Client: A glutamate on a helix of my target, a DUF4865 domain-containing protein from Tistrella, is ringed by hydroxyl groups from my nanobody. What else makes up the interface?

The target: MLALQYTVRLKADVDADMIRRRVAERGSLYDNHPGLVMKSFLLNEEDQVYAPFYIWRSEEDWKQFVFGDLFANLAAAFGRPRVRTWFVLGFGHGACTDQPRFAVREVDVIAPETSLEAVREREAALQAQMLTKPGLYAHSIALDADRWELVRYSLWCNEAASRDAAVGAQSDCVNTYEVLHFSEPGGRG

The starting nanobody: EVQLLESGGGLVQPGGSLRLSCAASGFTSSNYVSSWVRQAPGKGPEWVSAITGSNSYIDYADSVKGRFTISRDNSKNTLYLQMNSLRAEDTAVYYCAKLDMPGFDSTVYRGQGTLVTVSS

Folding the sequences together gives this model.
Amino acid sequence: MLALQYTVRLKADVDADMIRRRVAERGSLYDNHPGLVMKSFLLNEEDQVYAPFYIWRSEEDWKQFVFGDLFANLAAAFGRPRVRTWFVLGFGHGACTDQPRFAVREVDVIAPETSLEAVREREAALQAQMLTKPGLYAHSIALDADRWELVRYSLWCNEAASRDAAVGAQSDCVNTYEVLHFSEPGGRG
Amino acid sequence: EVQLLESGGGLVQPGGSLRLSCAASGFTSSNYVSSWVRQAPGKGPEWVSAITGSNSYIDYADSVKGRFTISRDNSKNTLYLQMNSLRAEDTAVYYCAKLDMPGFDSTVYRGQGTLVTVSS
């Protein structure tokens, strides 16, 4: 299971209104996409970024996407973005079954001296806690082995609940987003 | 079939103690995060404590630190919650939960719960 994200900086010719129209027109193309676990169409208007977040079932599904027409279209629209790719360590659905409307991404650095097994166990316990939170739709934890970072990603059914997402940090590495559209072709389970 | 059965709930006075048990069956591995979650009347669920399968990591909600102790007996496939210095605010239905160690399609299993009432 692989997580992906790219970030498009908004500017005069690629603004929030253009992004909202594009997502309204094209978001549904992902709703039945083979091998897609989920896609979140993420916007932060204050930070002026569009940053879609994907989870793919396998590396083969990711390769088919990257060499396919959907990726060619986004590359034509935005230029070929820097795609961050991460190994998913854990994924689970929370108690909320309504459409997710907000997302939080938290990035945490793994110190070189920290045991990776201890990190794995801590993150598992934190995920178990996260999955009990009211308003959580889904939670994932992924590893960035290029930077040795943990990428915690959570989807929330309402904004108030999403404020509980960043439990470990007042870290400068917390990003919040509005979910413009959400595709989960296999459903919750 | 995976099943979780909580027991050991009851009526207790403030300052008293109870020990909750969660019997697990149908699990093919001992590599689960085991946790306790409680739900007070008219409130949402509140995470209480978690323990990893190797007992390497244990954590508690701030509201119960120093009063509650989570443990497990892998030979009996049983999770425990020792609750001391009980308060009226601890009145809730207590559920045990298990989460597969992180991987593909992590599944949360939850029991039916056991009622703890702290009342004078």
């Amino acid at each position: 299971m692989l997580a992906l994200q790219y970030t498009v900086r908004l500017k005069a010719d690629v603004d929030a209104d253009m992004i909202r129209r594009r997502v309204a027109e094209r978001g549904s193309l992902y709703d039945n996409h083979p091998g897609l676990v989920m896609k979140s169409f993420l916007l932060n208007e204050e930070d002026q970024v569009y940053a879609p977040f994907y989870i793919w079932r396998s590396e083969e599904d990711w390769k088919q996407f990257v060499f396919g027409d959907l990726f060619a279209n986004l590359a034509a629209a935005f230029g070929r973005p820097r795609v961050r790719t991460w190994f998913v360590l854990g994924f689970g659905h929370g108690a909320c079954t309504d459409q997710p409307r907000f997302a939080v991404r938290e990035v945490d650095v793994i110190a070189p001296e920290t045991s990776l097994e201890a990190v794995r166990e801590r993150e598992a316990a934190l995920q178990a806690q996260m999955l009990t939170k009211p308003g959580l739709y889904a939670h994932s934890i992924a590893l960035d082995a290029d930077r040795w970072e943990l990428v915690r990603y959570s989807l929330w059914c309402n904004e108030a609940a999403s404020r509980d997402a960043a439990v470990g940090a007042q870290s400068d590495c917390v990003n919040t987003y509005e979910v413009l559209h959400f595709s989960e072709p296999g459903g919750r389970g | 079939e995976v099943q979780l059965l909580e027991s050991g709930g009851g009526l207790v006075q403030p300052g008293g103690s109870l020990r909750l048990s969660c019997a697990a069956s149908g699990f093919t591995s001992s590599n689960y995060v085991s946790s306790w979650v409680r739900q007070a009347p008219g409130k949402g669920p509140e995470w209480v404590s978690a323990i990893t399968g190797s007992n390497s990591y244990i954590d508690y909600a701030d509201s119960v630190k120093g009063r509650f102790t989570i443990s497990r007996d892998n030979s009996k496939n049983t999770l425990y919650l020792q609750m001391n210095s009980l308060r009226a605010e601890d009145t809730a239905v207590y559920y045990c939960a298990k989460l597969d160690m992180p991987g593909f399609d992590s599944t949360v299993y939850r029991g039916q719960g056991t009622l703890v009432t702290v009342s004078s």

Consultant: That is target E121, hydrogen-bonded by binder T52, S54 and S56 in CDR2, numbering each chain sequentially rather than by an antibody scheme. CDR1 and the framework lie along the same helix, while CDR3 also pairs with a strand at target F91. All structures and binding outcomes here are computed estimates, and none has been measured.

Client: Imagine a mutant with M101D and V108S. Binder M101 rests on target A124, and binder V108 grazes target L131. How does its affinity compare?

Consultant: Predicted affinity is far lower, with no reliable placement. Both changes make hydrophobic side chains polar, which may cost packing, but their effects can't be separated.

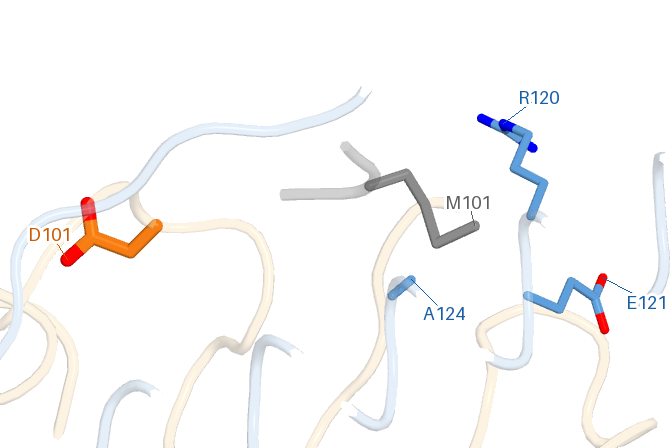
M101D laid onto the earlier pose, with the old side chain gray, the new one orange, and target R120, E121 and A124 blue. The close-ups each come from a single predicted structure, whose polar contacts are dashed; the discussion ignores those that don't recur across predictions.

Client: Binder T52 bonds to target E121, and binder F104 leans on target M1. With T52K and F104L, is the nanobody less sticky?

Consultant: Yes, it is predicted to be much less sticky, and its position becomes uncertain. Either the lost hydroxyl or the lost ring could matter.

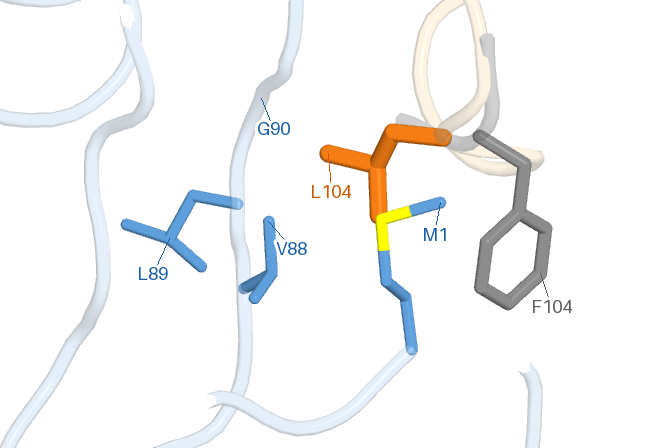
F104L beside target M1, V88, L89 and G90.

Client: Do V33I and D105M improve recognition? In CDR1, V33 sits against target A124, A125 and A128; in CDR3, D105 only brushes target M1 and F91.

Consultant: No, modelled recognition worsens. No dependable structure emerges to show which change is responsible.

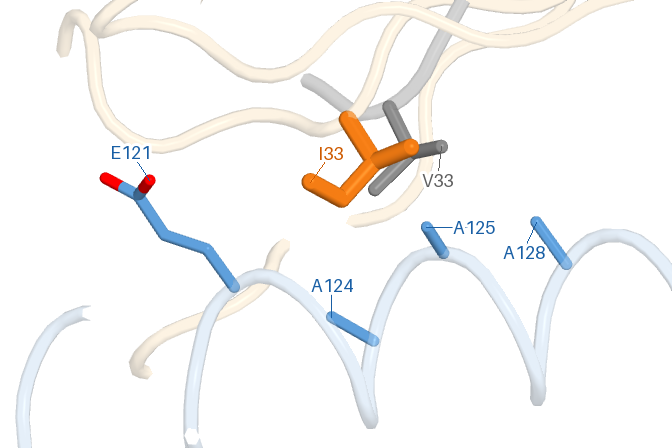
V33I beside target E121, A124, A125 and A128.

Client: Summarise the consequence of Y57L. This CDR2 tyrosine lies against target R122 and A125.

Consultant: Greatly reduced binding is predicted, without a settled pose. A flat ring can cover an arginine side chain, and leucine probably substitutes poorly.

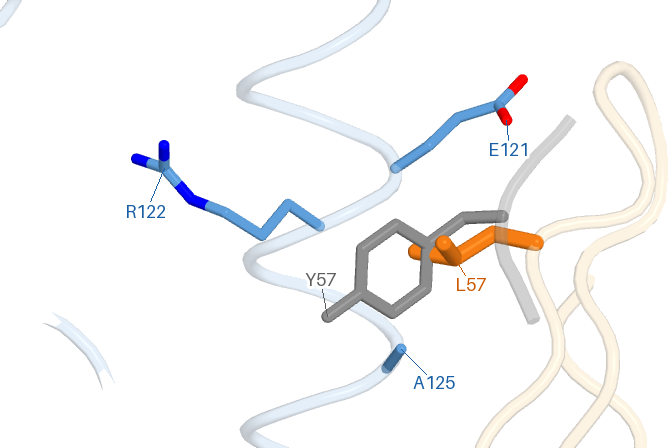
Y57L near target E121, R122 and A125.

Client: P102 in CDR3 touches target A124. Is binding better after P102L, or not?

Consultant: Not better; it is computed to be about unchanged. Leucine meets target R120 instead, perhaps an even trade. The starting design remains the current lead.

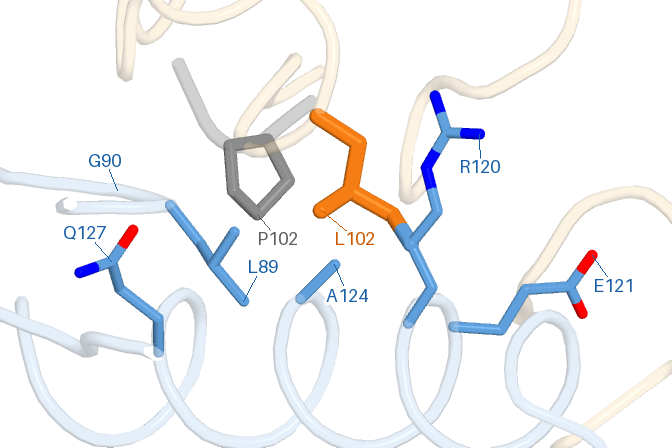
P102L with target R120, E121, A124 and Q127.

Client: Binder S106 hydrogen-bonds to the backbone of target F91 through both its hydroxyl and its main chain. Does S106R bring stronger binding?

Consultant: Yes, stronger binding is predicted, and this becomes the current lead. Arginine keeps the main-chain pairing, lies along target G90, F91 and Q127, and hydrogen-bonds to Q127 and the L89 backbone. Binder F104 also gains a backbone bond to target F91. Bridging strand and helix may be what helps here.

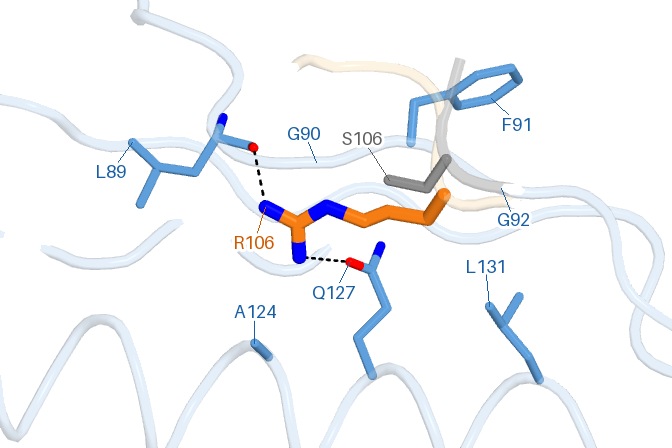
S106R among target L89, G90, F91 and Q127.

Client: Suppose the current lead takes Y57D and R106N, replacing the ring on target R122 and A125 along with that bridging arginine. How does affinity compare?

Consultant: Expected affinity is far lower, with no convincing arrangement. Aspartate might be repelled by target E121, and asparagine has less reach, but neither change is isolated.

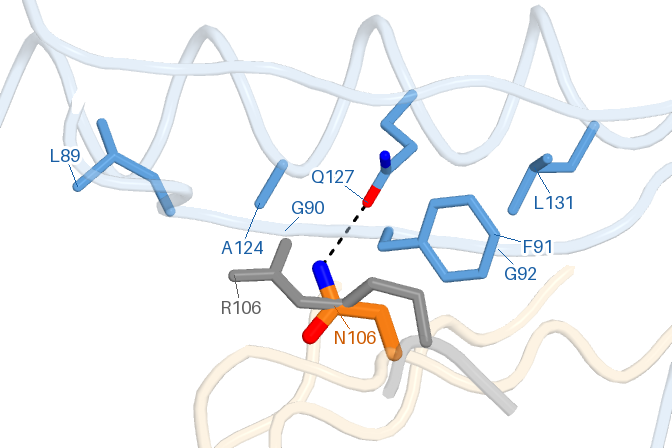
R106N among target L89, G90, F91 and Q127.

Client: Binder M101 now contacts target R120, E121 and A124, while R106 spans target L89 to Q127. Do M101F and R106Q make the nanobody less sticky?

Consultant: Yes, less sticky in the prediction. Phenylalanine touches a broad patch including target L89, G90, Q127 and I141, but glutamine only skims the strand, and binder F104 loses its backbone bond to target F91. The extra packing apparently fails to compensate.

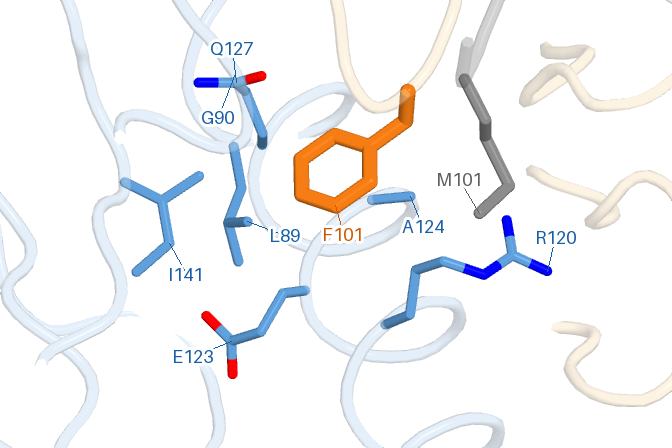
M101F with target L89, G90, R120, E123, A124, Q127 and I141.

Client: Does V108D, at the binder's light contact with target L131, improve recognition?

Consultant: No, predicted recognition worsens sharply, leaving no trustworthy pose. A carboxylate beside leucine would probably shed water without gaining a partner.

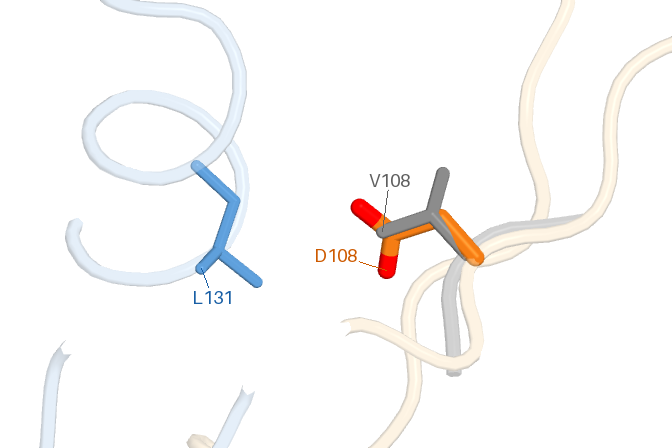
V108D laid onto the earlier pose, beside target L131.

Client: What is the consequence of R106F, replacing the arginine bonded to target L89, F91 and Q127?

Consultant: Severely reduced binding is computed, and the complex is poorly defined. A rigid, wide ring may not fit where a flexible chain can lie.

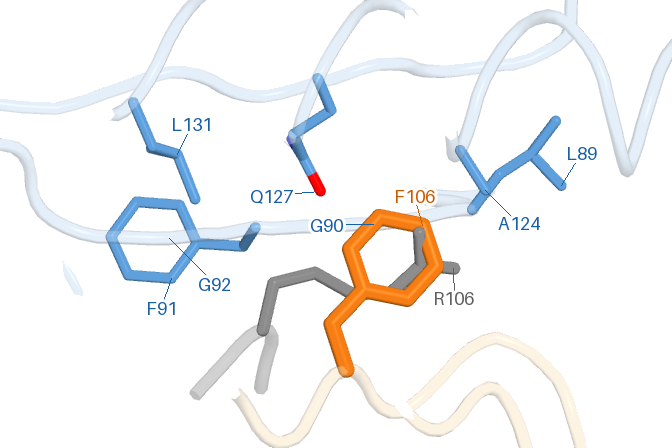
R106F among target L89, G90, F91 and Q127.

Client: Is binding better after T52K alone? The threonine both touches and hydrogen-bonds to target E121.

Consultant: No, it's predicted to be far worse, with no clear placement. Opposite charges look attractive, but lysine is probably too long for a spot where a short hydroxyl already reaches.

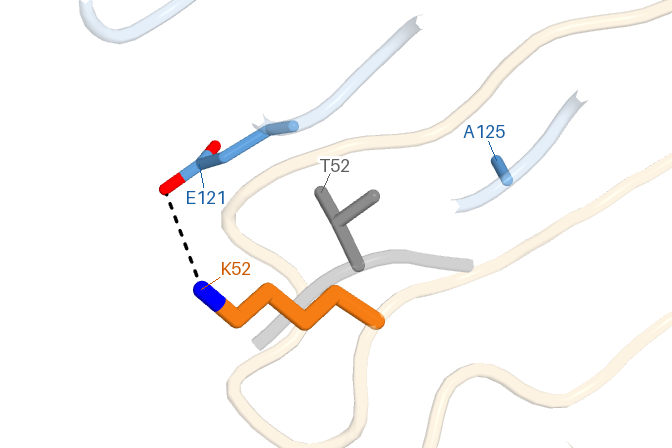
T52K beside target E121 and A125.

Client: Does T52H, at that same contact with target E121, bring stronger binding?

Consultant: No, modelled binding weakens greatly, again without a reliable structure. Histidine can hydrogen-bond too, so both replacements suggest that size and geometry matter.

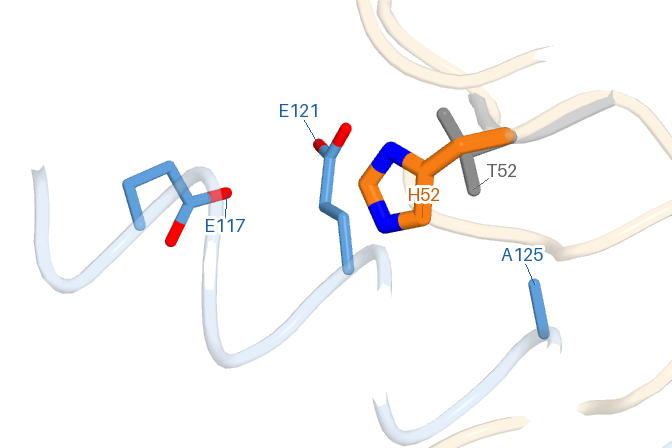
T52H laid onto the earlier pose, near target E117, E121 and A125.

Client: Picture the current lead with only V108L, lengthening the side chain that just reaches target L131. How does affinity compare?

Consultant: Predicted affinity is higher, so V108L joins S106R in the current lead. Leucine settles against target L131, while binder L99 gains contact with target Q127 and binder F104 with target L89. Binder M101 and R106 lose some packing, but the closer hydrophobic fit seems to outweigh that.

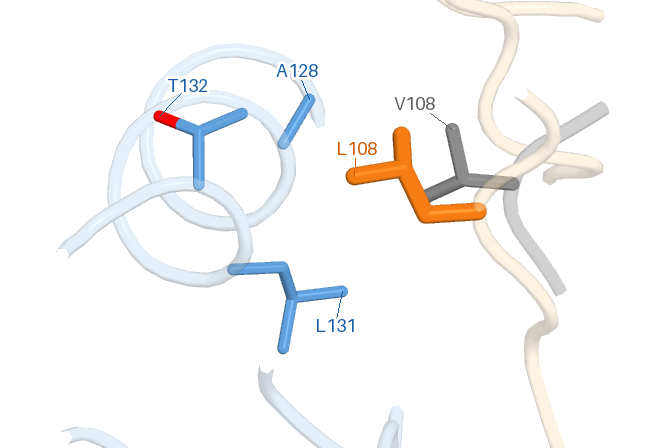
V108L beside target A128, L131 and T132.

Client: With V33I by itself, over target A124, A125 and A128, is the binder less sticky?

Consultant: Yes, it is expected to be less sticky. Isoleucine touches the same alanines, but binder L99 loses target Q127. The added carbon may hold the helix farther away.

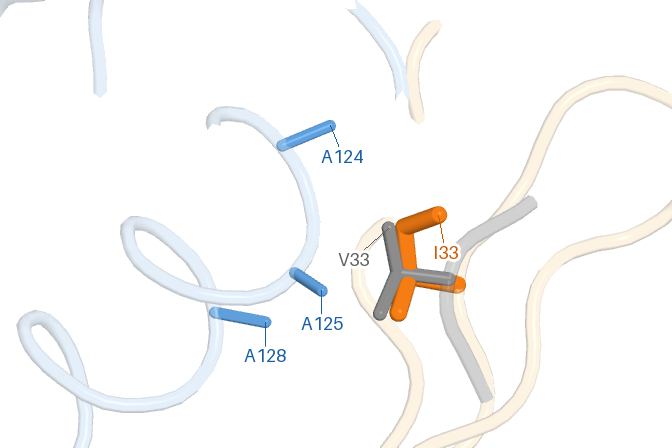
V33I facing target A124, A125 and A128.

Client: Does V33Y improve recognition of that alanine patch?

Consultant: No, computed recognition is far worse. Tyrosine shifts to target A125, A128 and Q129. Binder Y32 picks up contacts, including a hydrogen bond to target R120, but T52 loses its bond to target E121, and framework V37 and W47 lose target T132 and Q129, respectively. The bulk likely displaces the nanobody.

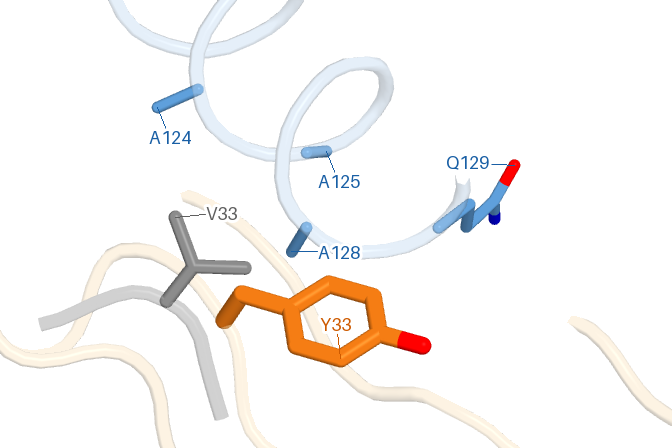
V33Y facing target A124, A125, A128 and Q129.

Client: Sum up N55G with F104I. N55 in CDR2 has no lasting target contact; F104 touches target M1, V88 and L89 and pairs with the F91 backbone.

Consultant: Enhanced binding is predicted, and both changes enter the current lead. Isoleucine keeps those contacts except L89, and glycine adds none, so the contacts don't explain the gain. Neither change can take sole credit.

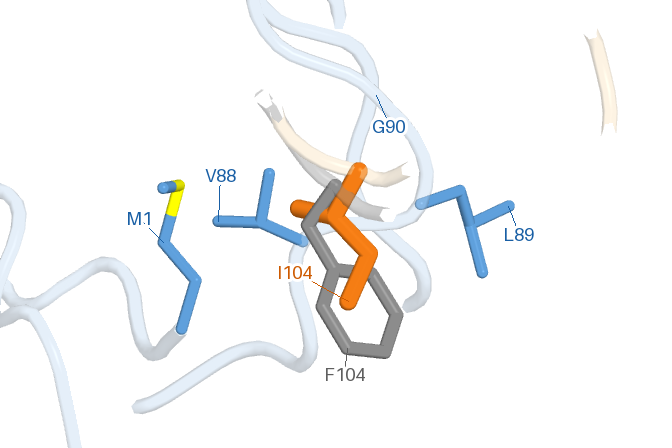
F104I beside target M1, V88, L89 and G90.

Client: Binder R106 now lies on target G90 and bonds to L89, F91 and Q127. Is binding better after R106V?

Consultant: Not better; predicted binding is about the same, so arginine stays. Valine keeps only the backbone bond to target F91, while binder L108 gains target T132. In this background, arginine's side-chain bonds appear dispensable.

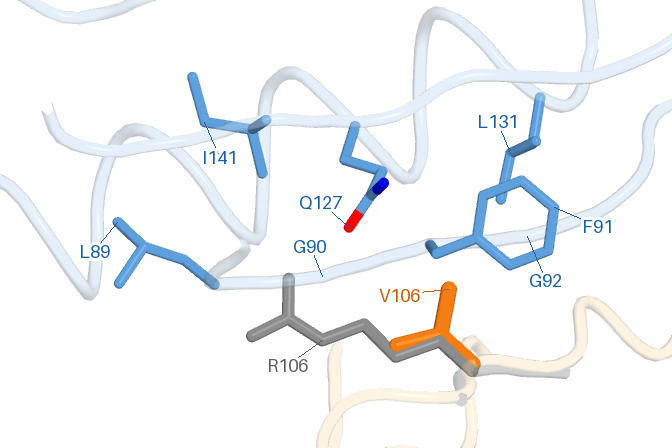
R106V among target L89, G90, F91, Q127 and L131.

Client: Which design comes out best overall?

Consultant: The one carrying N55G, F104I, S106R and V108L. It is predicted to bind far better than the start, with a confidently modelled interface.

Its sequence: EVQLLESGGGLVQPGGSLRLSCAASGFTSSNYVSSWVRQAPGKGPEWVSAITGSGSYIDYADSVKGRFTISRDNSKNTLYLQMNSLRAEDTAVYYCAKLDMPGIDRTLYRGQGTLVTVSS

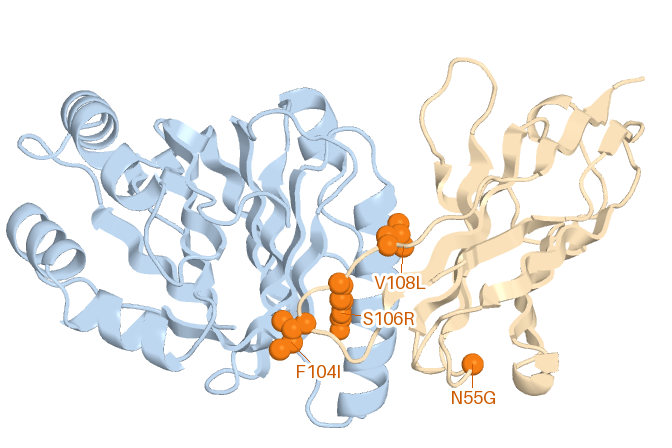
The whole final complex, with the target pale blue, the binder pale orange, and side chains that differ from the start as orange spheres.

Client: What does this target want from a binder?

Consultant: Along the helix, the predictions favor short hydroxyl side chains at binder 52, 54 and 56 around target E121, tyrosine at 57 against target R122, and a compact valine at 33 over the alanines. Binder L99, M101, V37 and W47 supply further packing, and leucine at 108 suits target L131.

Along the strand, they favor backbone pairing with target F91 from binder 104 and 106, with a hydrophobic side chain at 104 and arginine or valine at 106. Between them, binder D105 forms a modelled salt bridge with target R57. They disfavor extra bulk at 33 or 52, leucine in place of the ring at 57, phenylalanine at 106 and a negative charge at 108.